The binder covered a surface of the DUF504 domain-containing protein made of an N-terminal strand, a neighbouring patch of hydrophobic and charged strand residues, and a loop leading into a helix.

Target sequence: MNATATISATAIEKEDVPQLTFPKSDVLLSEMEQSERKRRIVRAMKLGNNGKYKVKIIFEDLESLKKVETTIWGVTEKNIILKKGTLIPIHRIHEIKFF

The starting binder was a nanobody (VHH) of 120 residues: QVQLVESGGGLVQAGGSLRLSCAASGSTSGLKQMGWYRQAPGKQRELVAAIMTGDRIDYGDFVKGRFTISRGNAKNTVYLQMNSLSVEDTAVYYCAAVGTLPSGAWVRYWGQGTQVTVSS

All structures and binding outcomes described here were predicted by computation, and none was measured. Each step was applied to the best design so far and compared with it. Residues are numbered sequentially along each chain, without an antibody numbering scheme.

## Step 1: p.Arg56Asn

Arg56, in the binder's CDR2 loop, lay against target Leu29 and Ser30. The change p.Arg56Asn appeared beneficial to predicted binding and was carried forward. Asparagine touched the same residues, so the contacts did not explain the gain, though a short, neutral side chain may have sat more comfortably there.

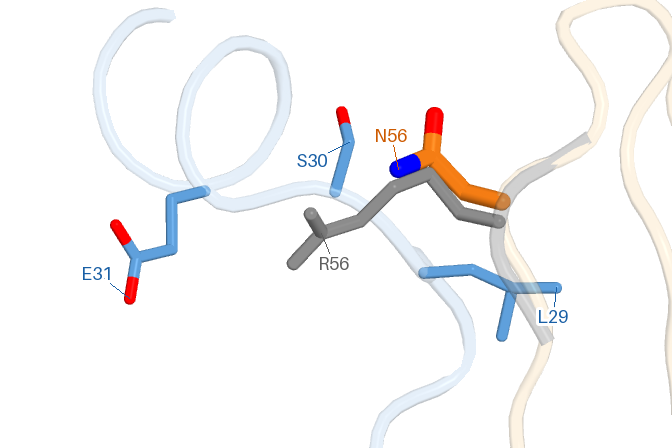
The change p.Arg56Asn, with the old side chain in gray, the new one in orange, and target Leu29, Ser30 and Glu31 in blue. In every panel, a dashed line is a polar contact in that particular model; only those that persist from model to model count as bonds in the text.

## Step 2: p.Gly104Asp

Gly104, in CDR3, made a backbone hydrogen bond to target Lys97. Predicted binding with p.Gly104Asp worsened sharply, and glycine stayed. The variant could not be placed reliably on the target. Although aspartate might seem a natural partner for lysine, the loop may have needed glycine's small size or backbone freedom.

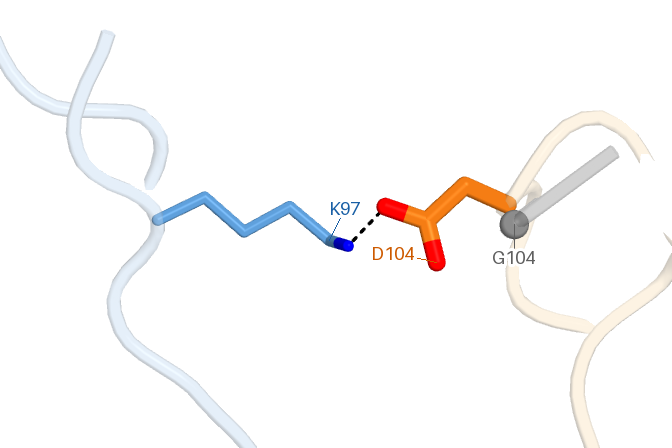
The change p.Gly104Asp beside target Lys97.

## Step 3: p.Asp58Arg and p.Ala105Glu

Asp58 in CDR2 rested on target Leu29, while Ala105 in CDR3 had no consistent partner. Owing to p.Asp58Arg and p.Ala105Glu together, the modelled complex strengthened greatly, and both were kept.

Arg58 lay against target Asp26 and Leu29 and hydrogen-bonded to the backbone of Asp26 and Leu28. Glu105 formed a salt bridge with target Lys67, and binder Met52 gained contact with target Ser30. Removing a negative charge near Asp26 may have helped, but neither change could be credited alone.

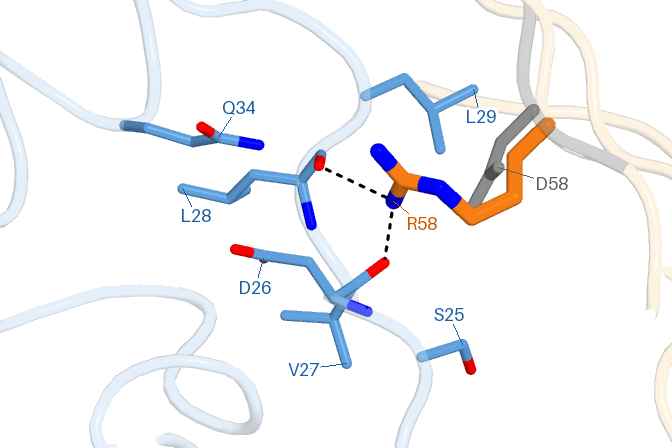
The change p.Asp58Arg beside the target loop from Ser25 to Leu29.

## Step 4: p.Arg58Trp

The binder's new Arg58 touched target Asp26, Leu28 and Leu29. Applied to this design, p.Arg58Trp yielded a looser predicted binder, so arginine remained. Tryptophan leaned on target Ser25 and Leu29 without the backbone hydrogen bonds, and binder Met52 lost target Ser30. A bulky, rigid ring probably fitted this loop poorly.

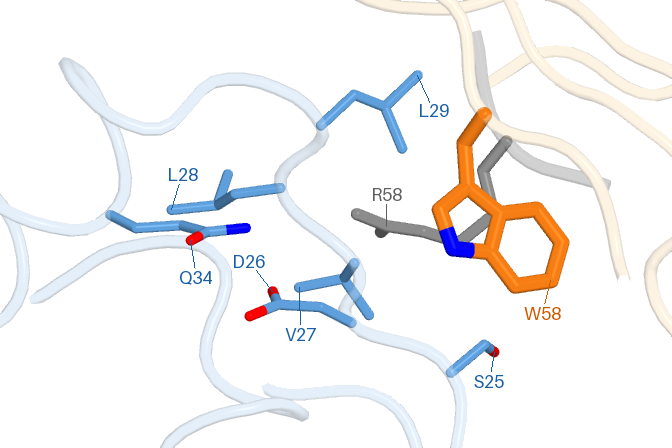
The change p.Arg58Trp beside target Ser25 to Leu29 and Gln34.

## Step 5: p.Val98Leu

Val98, in CDR3, sat against target Leu65 and His94. In the p.Val98Leu mutant, computed binding was greatly diminished, and valine was retained. Leucine touched only Leu65. Elsewhere, binder Gln33 lost target Val27 and Leu29, and binder Met52 lost target Ser30, suggesting that the longer side chain had shifted the binder out of position.

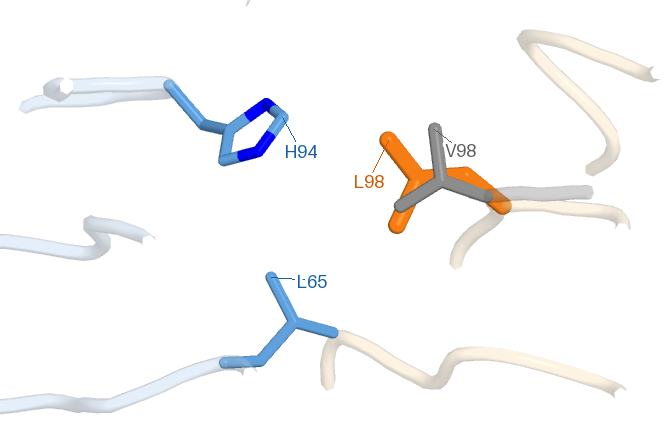
The change p.Val98Leu with target Leu65 and His94.

## Step 6: p.Arg108Phe

Arg108, in CDR3, paired its backbone with that of target Ile7, formed a salt bridge with Glu60 and lay against Leu65. The change p.Arg108Phe appeared highly detrimental to predicted binding and was dropped. No dependable arrangement of the complex emerged. Phenylalanine offered hydrophobic surface but no charge for Glu60, a plausible reason for the loss.

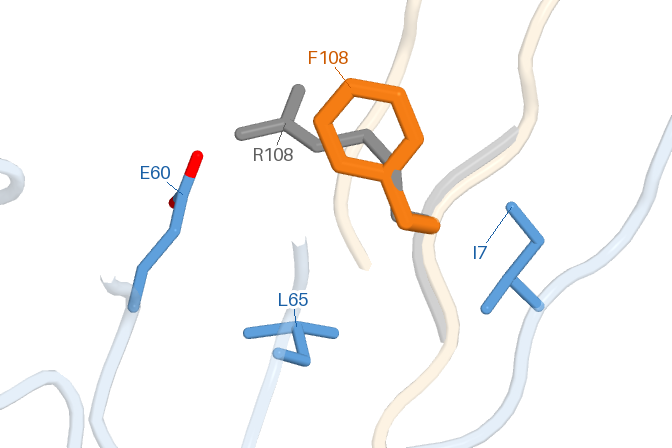
The change p.Arg108Phe with target Ile7, Glu60 and Leu65.

## Step 7: p.Glu105Ala and p.Arg108Ala

Binder Glu105 and Arg108 formed salt bridges with target Lys67 and Glu60, respectively. Modelled binding with p.Glu105Ala and p.Arg108Ala worsened severely, and neither was kept. The binder's placement was again uncertain. Alanine could supply neither bridge, which may explain the result, although the cost of each change could not be separated.

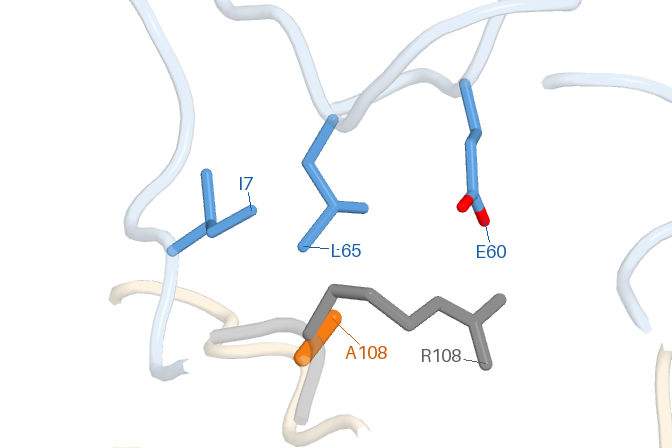
The change p.Arg108Ala, with the variant laid onto the earlier design's pose, beside target Ile7, Glu60 and Leu65.

## Step 8: p.Met52Asn

Met52, in CDR2, touched target Leu29, Ser30 and Glu33. Owing to p.Met52Asn, the predicted complex strengthened, and this became the best design so far. Asparagine stayed against Leu29, gave up Ser30 and hydrogen-bonded to Glu33. A compact polar residue probably suited the start of this charged helix better than a long hydrophobic one.

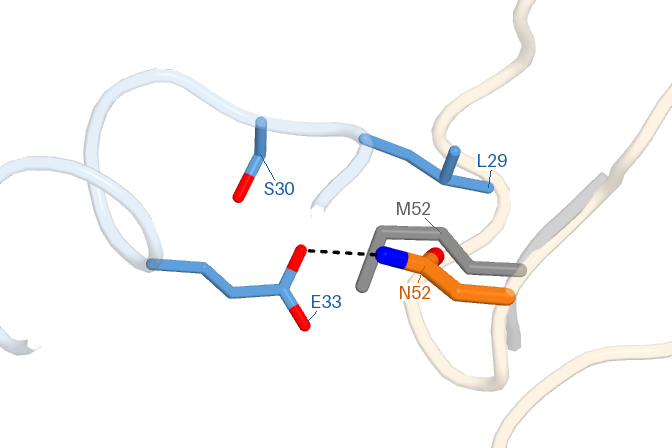
The change p.Met52Asn with target Leu29, Ser30 and Glu33.

## Step 9: p.Asn56Gln and p.Val107Tyr

Binder Asn56 rested on target Leu29 and Ser30, and Val107 in CDR3 on target Thr6. Applied together, p.Asn56Gln and p.Val107Tyr yielded a looser predicted binder and were set aside. Both positions kept their partners, Tyr107 also reached target Ser8, and binder Glu105 regained a lapsed salt bridge with target Lys67. These added contacts did not explain the decline; either larger side chain may have introduced strain.

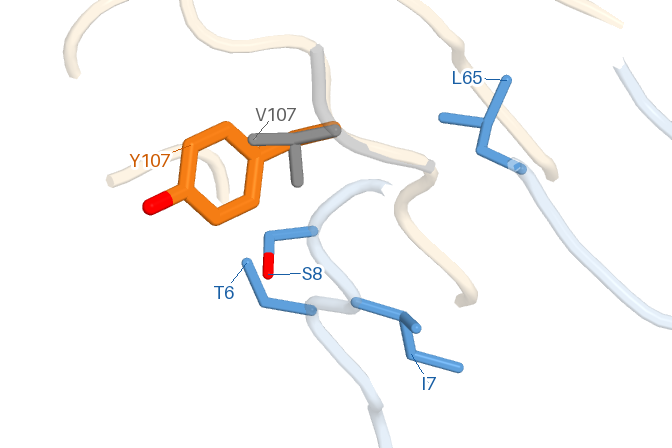
The change p.Val107Tyr with target Thr6, Ile7, Ser8 and Leu65.

## Step 10: p.Asn52Val and p.Arg108Ser

Binder Asn52 hydrogen-bonded to target Glu33, and binder Arg108 paired with target Glu60. In the mutant carrying p.Asn52Val and p.Arg108Ser, predicted binding was much diminished, and both changes were discarded.

Val52 touched only target Leu29. Ser108 kept target Ile7 and Leu65 and added a hydrogen bond to the Ile7 backbone, but the salt bridge was gone. Binder Gln33, Arg58 and Trp106 also lost interactions. Leaving the target glutamates without these partners may have been costly, though each change's share was unresolved.

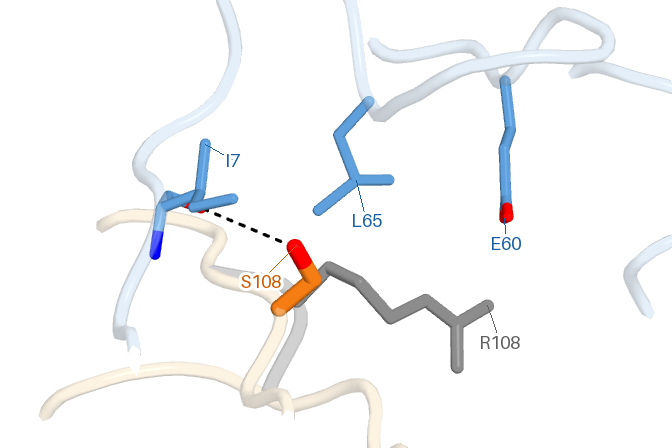
The change p.Arg108Ser with target Ile7, Glu60 and Leu65.

## Step 11: p.Ile51Leu

Ile51, in CDR2, only grazed target Leu29. The change p.Ile51Leu appeared inconsequential for predicted binding, and isoleucine stayed. Leucine made the same marginal contact, so exchanging similar hydrophobic residues probably altered little that faced the target.

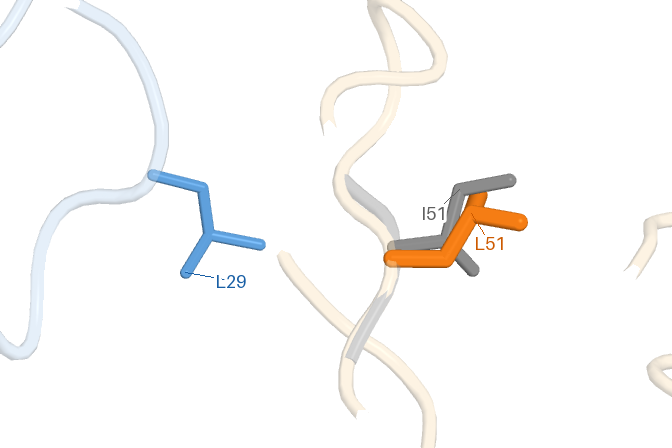
The change p.Ile51Leu near target Leu29.

## Step 12: p.Gln33Arg

Gln33, in the binder's CDR1, hydrogen-bonded to the backbone of target Val27 and touched Leu29. Computed binding with p.Gln33Arg held about level, and the change was not adopted. Arginine preserved both contacts, adding a salt bridge to target Glu33 and a hydrogen bond to target His94, while binder Gln3 gained a hydrogen bond to target Thr4. The cost of ordering and desolvating a long, charged side chain may have offset these additions.

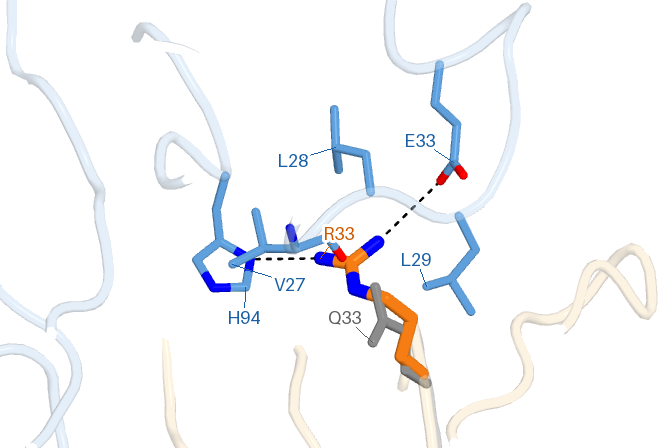
The change p.Gln33Arg with target Val27, Leu29, Glu33 and His94.

## Step 13: p.Trp106Gln and p.Val107Tyr

Trp106, in CDR3, lay against target Ile58, His94 and Glu95, hydrogen-bonded to Glu95 and paired its backbone with that of Ala9. Its neighbour Val107 touched target Thr6. Owing to p.Trp106Gln and p.Val107Tyr, the modelled complex weakened greatly, and neither was retained.

Gln106 kept only target Ile58, while Tyr107 touched target Thr6 and Ser8. Binder Val98 lost target Leu65, and binder Tyr109 lost target Thr4. Loss of the broad indole ring plausibly contributed, but neither change was tested alone.

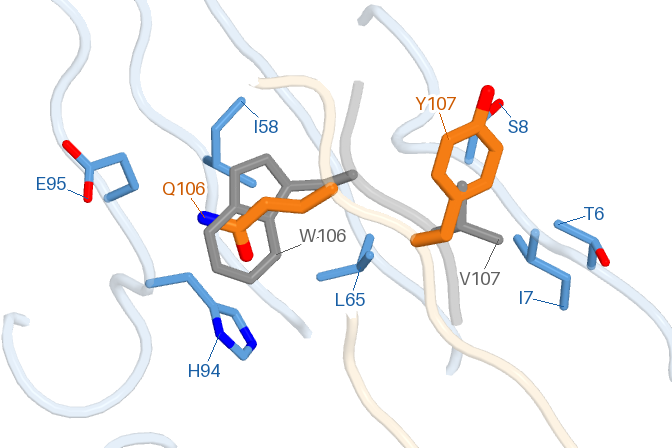
The changes p.Trp106Gln and p.Val107Tyr with target Thr6, Ser8, Ile58, His94 and Glu95.

## Step 14: p.Asn52Asp and p.Asn56Ser

Binder Asn52 contacted target Leu29 and Glu33, and binder Asn56 touched target Leu29 and Ser30. Applied together, p.Asn52Asp and p.Asn56Ser yielded a binder predicted to be about equivalent to the best design so far, which stayed unchanged. The Leu29 and Ser30 contacts persisted, but Asp52 put a like charge near Glu33 in place of the hydrogen bond. Small size and polarity may have mattered more than that bond, or the changes may have offset each other.

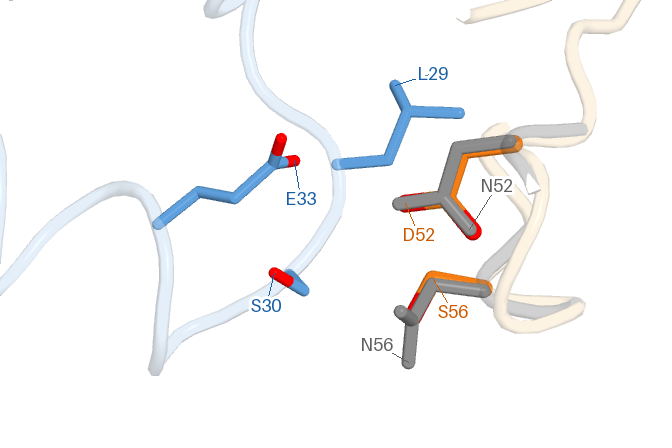
The changes p.Asn52Asp and p.Asn56Ser with target Leu29, Ser30 and Glu33.

## Step 15: p.Arg58Asn

Binder Arg58 hydrogen-bonded to the backbone of target Asp26 and Leu28 and rested on Asp26 and Leu29. In the p.Arg58Asn mutant, predicted binding was preserved, and arginine stayed. Asparagine merely brushed target Ser25, Asp26 and Leu29, while binder Glu105 again bridged to target Lys67. Arginine's hydrogen bonds thus seemed dispensable, unless that bridge compensated for them.

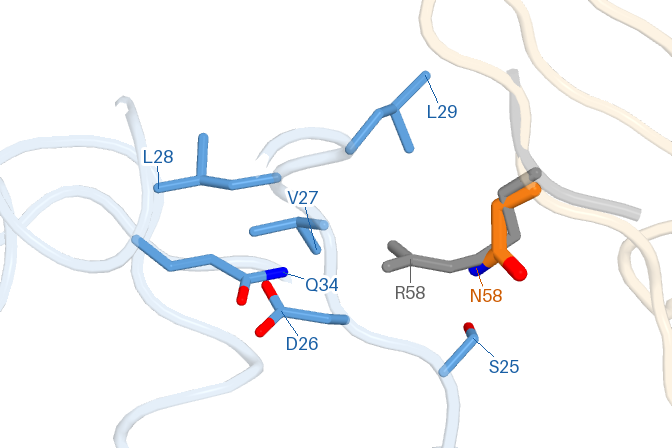
The change p.Arg58Asn beside target Ser25 to Leu29.

## Step 16: p.Gln33Trp

Binder Gln33 still contacted the backbone of target Val27 and lay against Leu29. The change p.Gln33Trp appeared strongly detrimental to predicted binding and was rejected. Tryptophan made only glancing contact with Val27. Its rigid ring probably could not reach the loop backbone as flexible glutamine and arginine had.

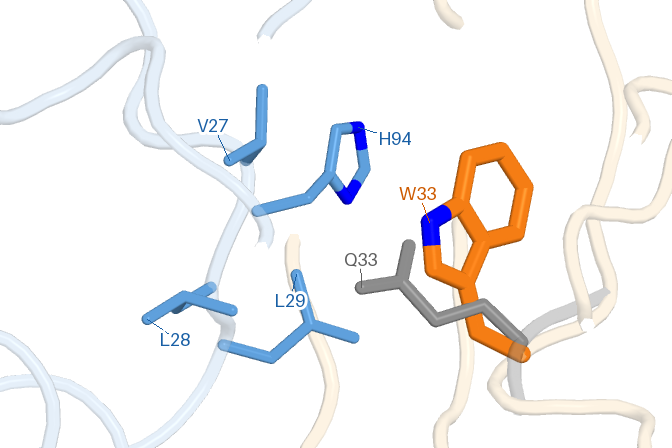
The change p.Gln33Trp with target Val27, Leu28, Leu29 and His94.

## The final design and what the target wanted

The best design overall came from step 8 and carried p.Met52Asn, p.Arg56Asn, p.Asp58Arg and p.Ala105Glu. Its predicted binding was far better than that of the start, and its interface was modelled with confidence.

Final sequence: QVQLVESGGGLVQAGGSLRLSCAASGSTSGLKQMGWYRQAPGKQRELVAAINTGDNIRYGDFVKGRFTISRGNAKNTVYLQMNSLSVEDTAVYYCAAVGTLPSGEWVRYWGQGTQVTVSS

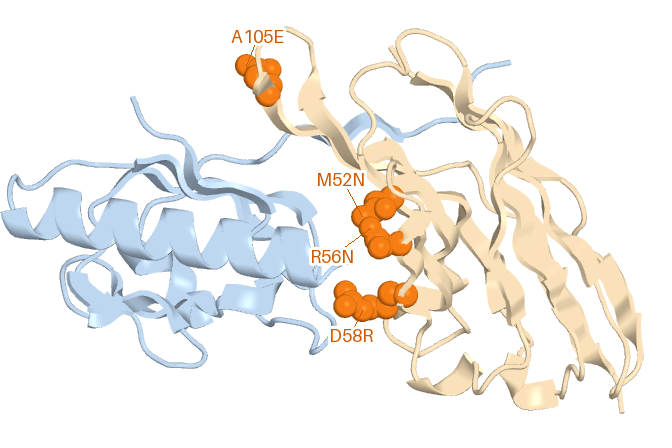
The whole final complex, with the target in pale blue, the binder in pale orange and the side chains that differ from the start as orange spheres.

The predictions favored a binder that ran alongside the target's N-terminal strand, with the backbones of binder Trp106, Arg108 and Trp110 paired to target Ala9, Ile7 and Ala5. In CDR3, they favored glycine at 104, compact valine at 98 against target Leu65 and His94, and positively charged arginine at 108 facing target Glu60. Tryptophan at 106 and valine at 107 were also preferred, on the evidence of paired changes. Binder Glu105 came with a favorable pair, but its salt bridge was absent from the final model.

Around target Leu29, the predictions favored a flexible hydrogen-bond donor at binder position 33, small polar residues at 52 and 56, and arginine or asparagine at 58. They argued against tryptophan at 33 or 58, leucine at 98, aspartate at 104 and removal of Arg108. Extra contacts alone did not ensure better predicted binding; the size, flexibility and charge of each side chain seemed to matter more.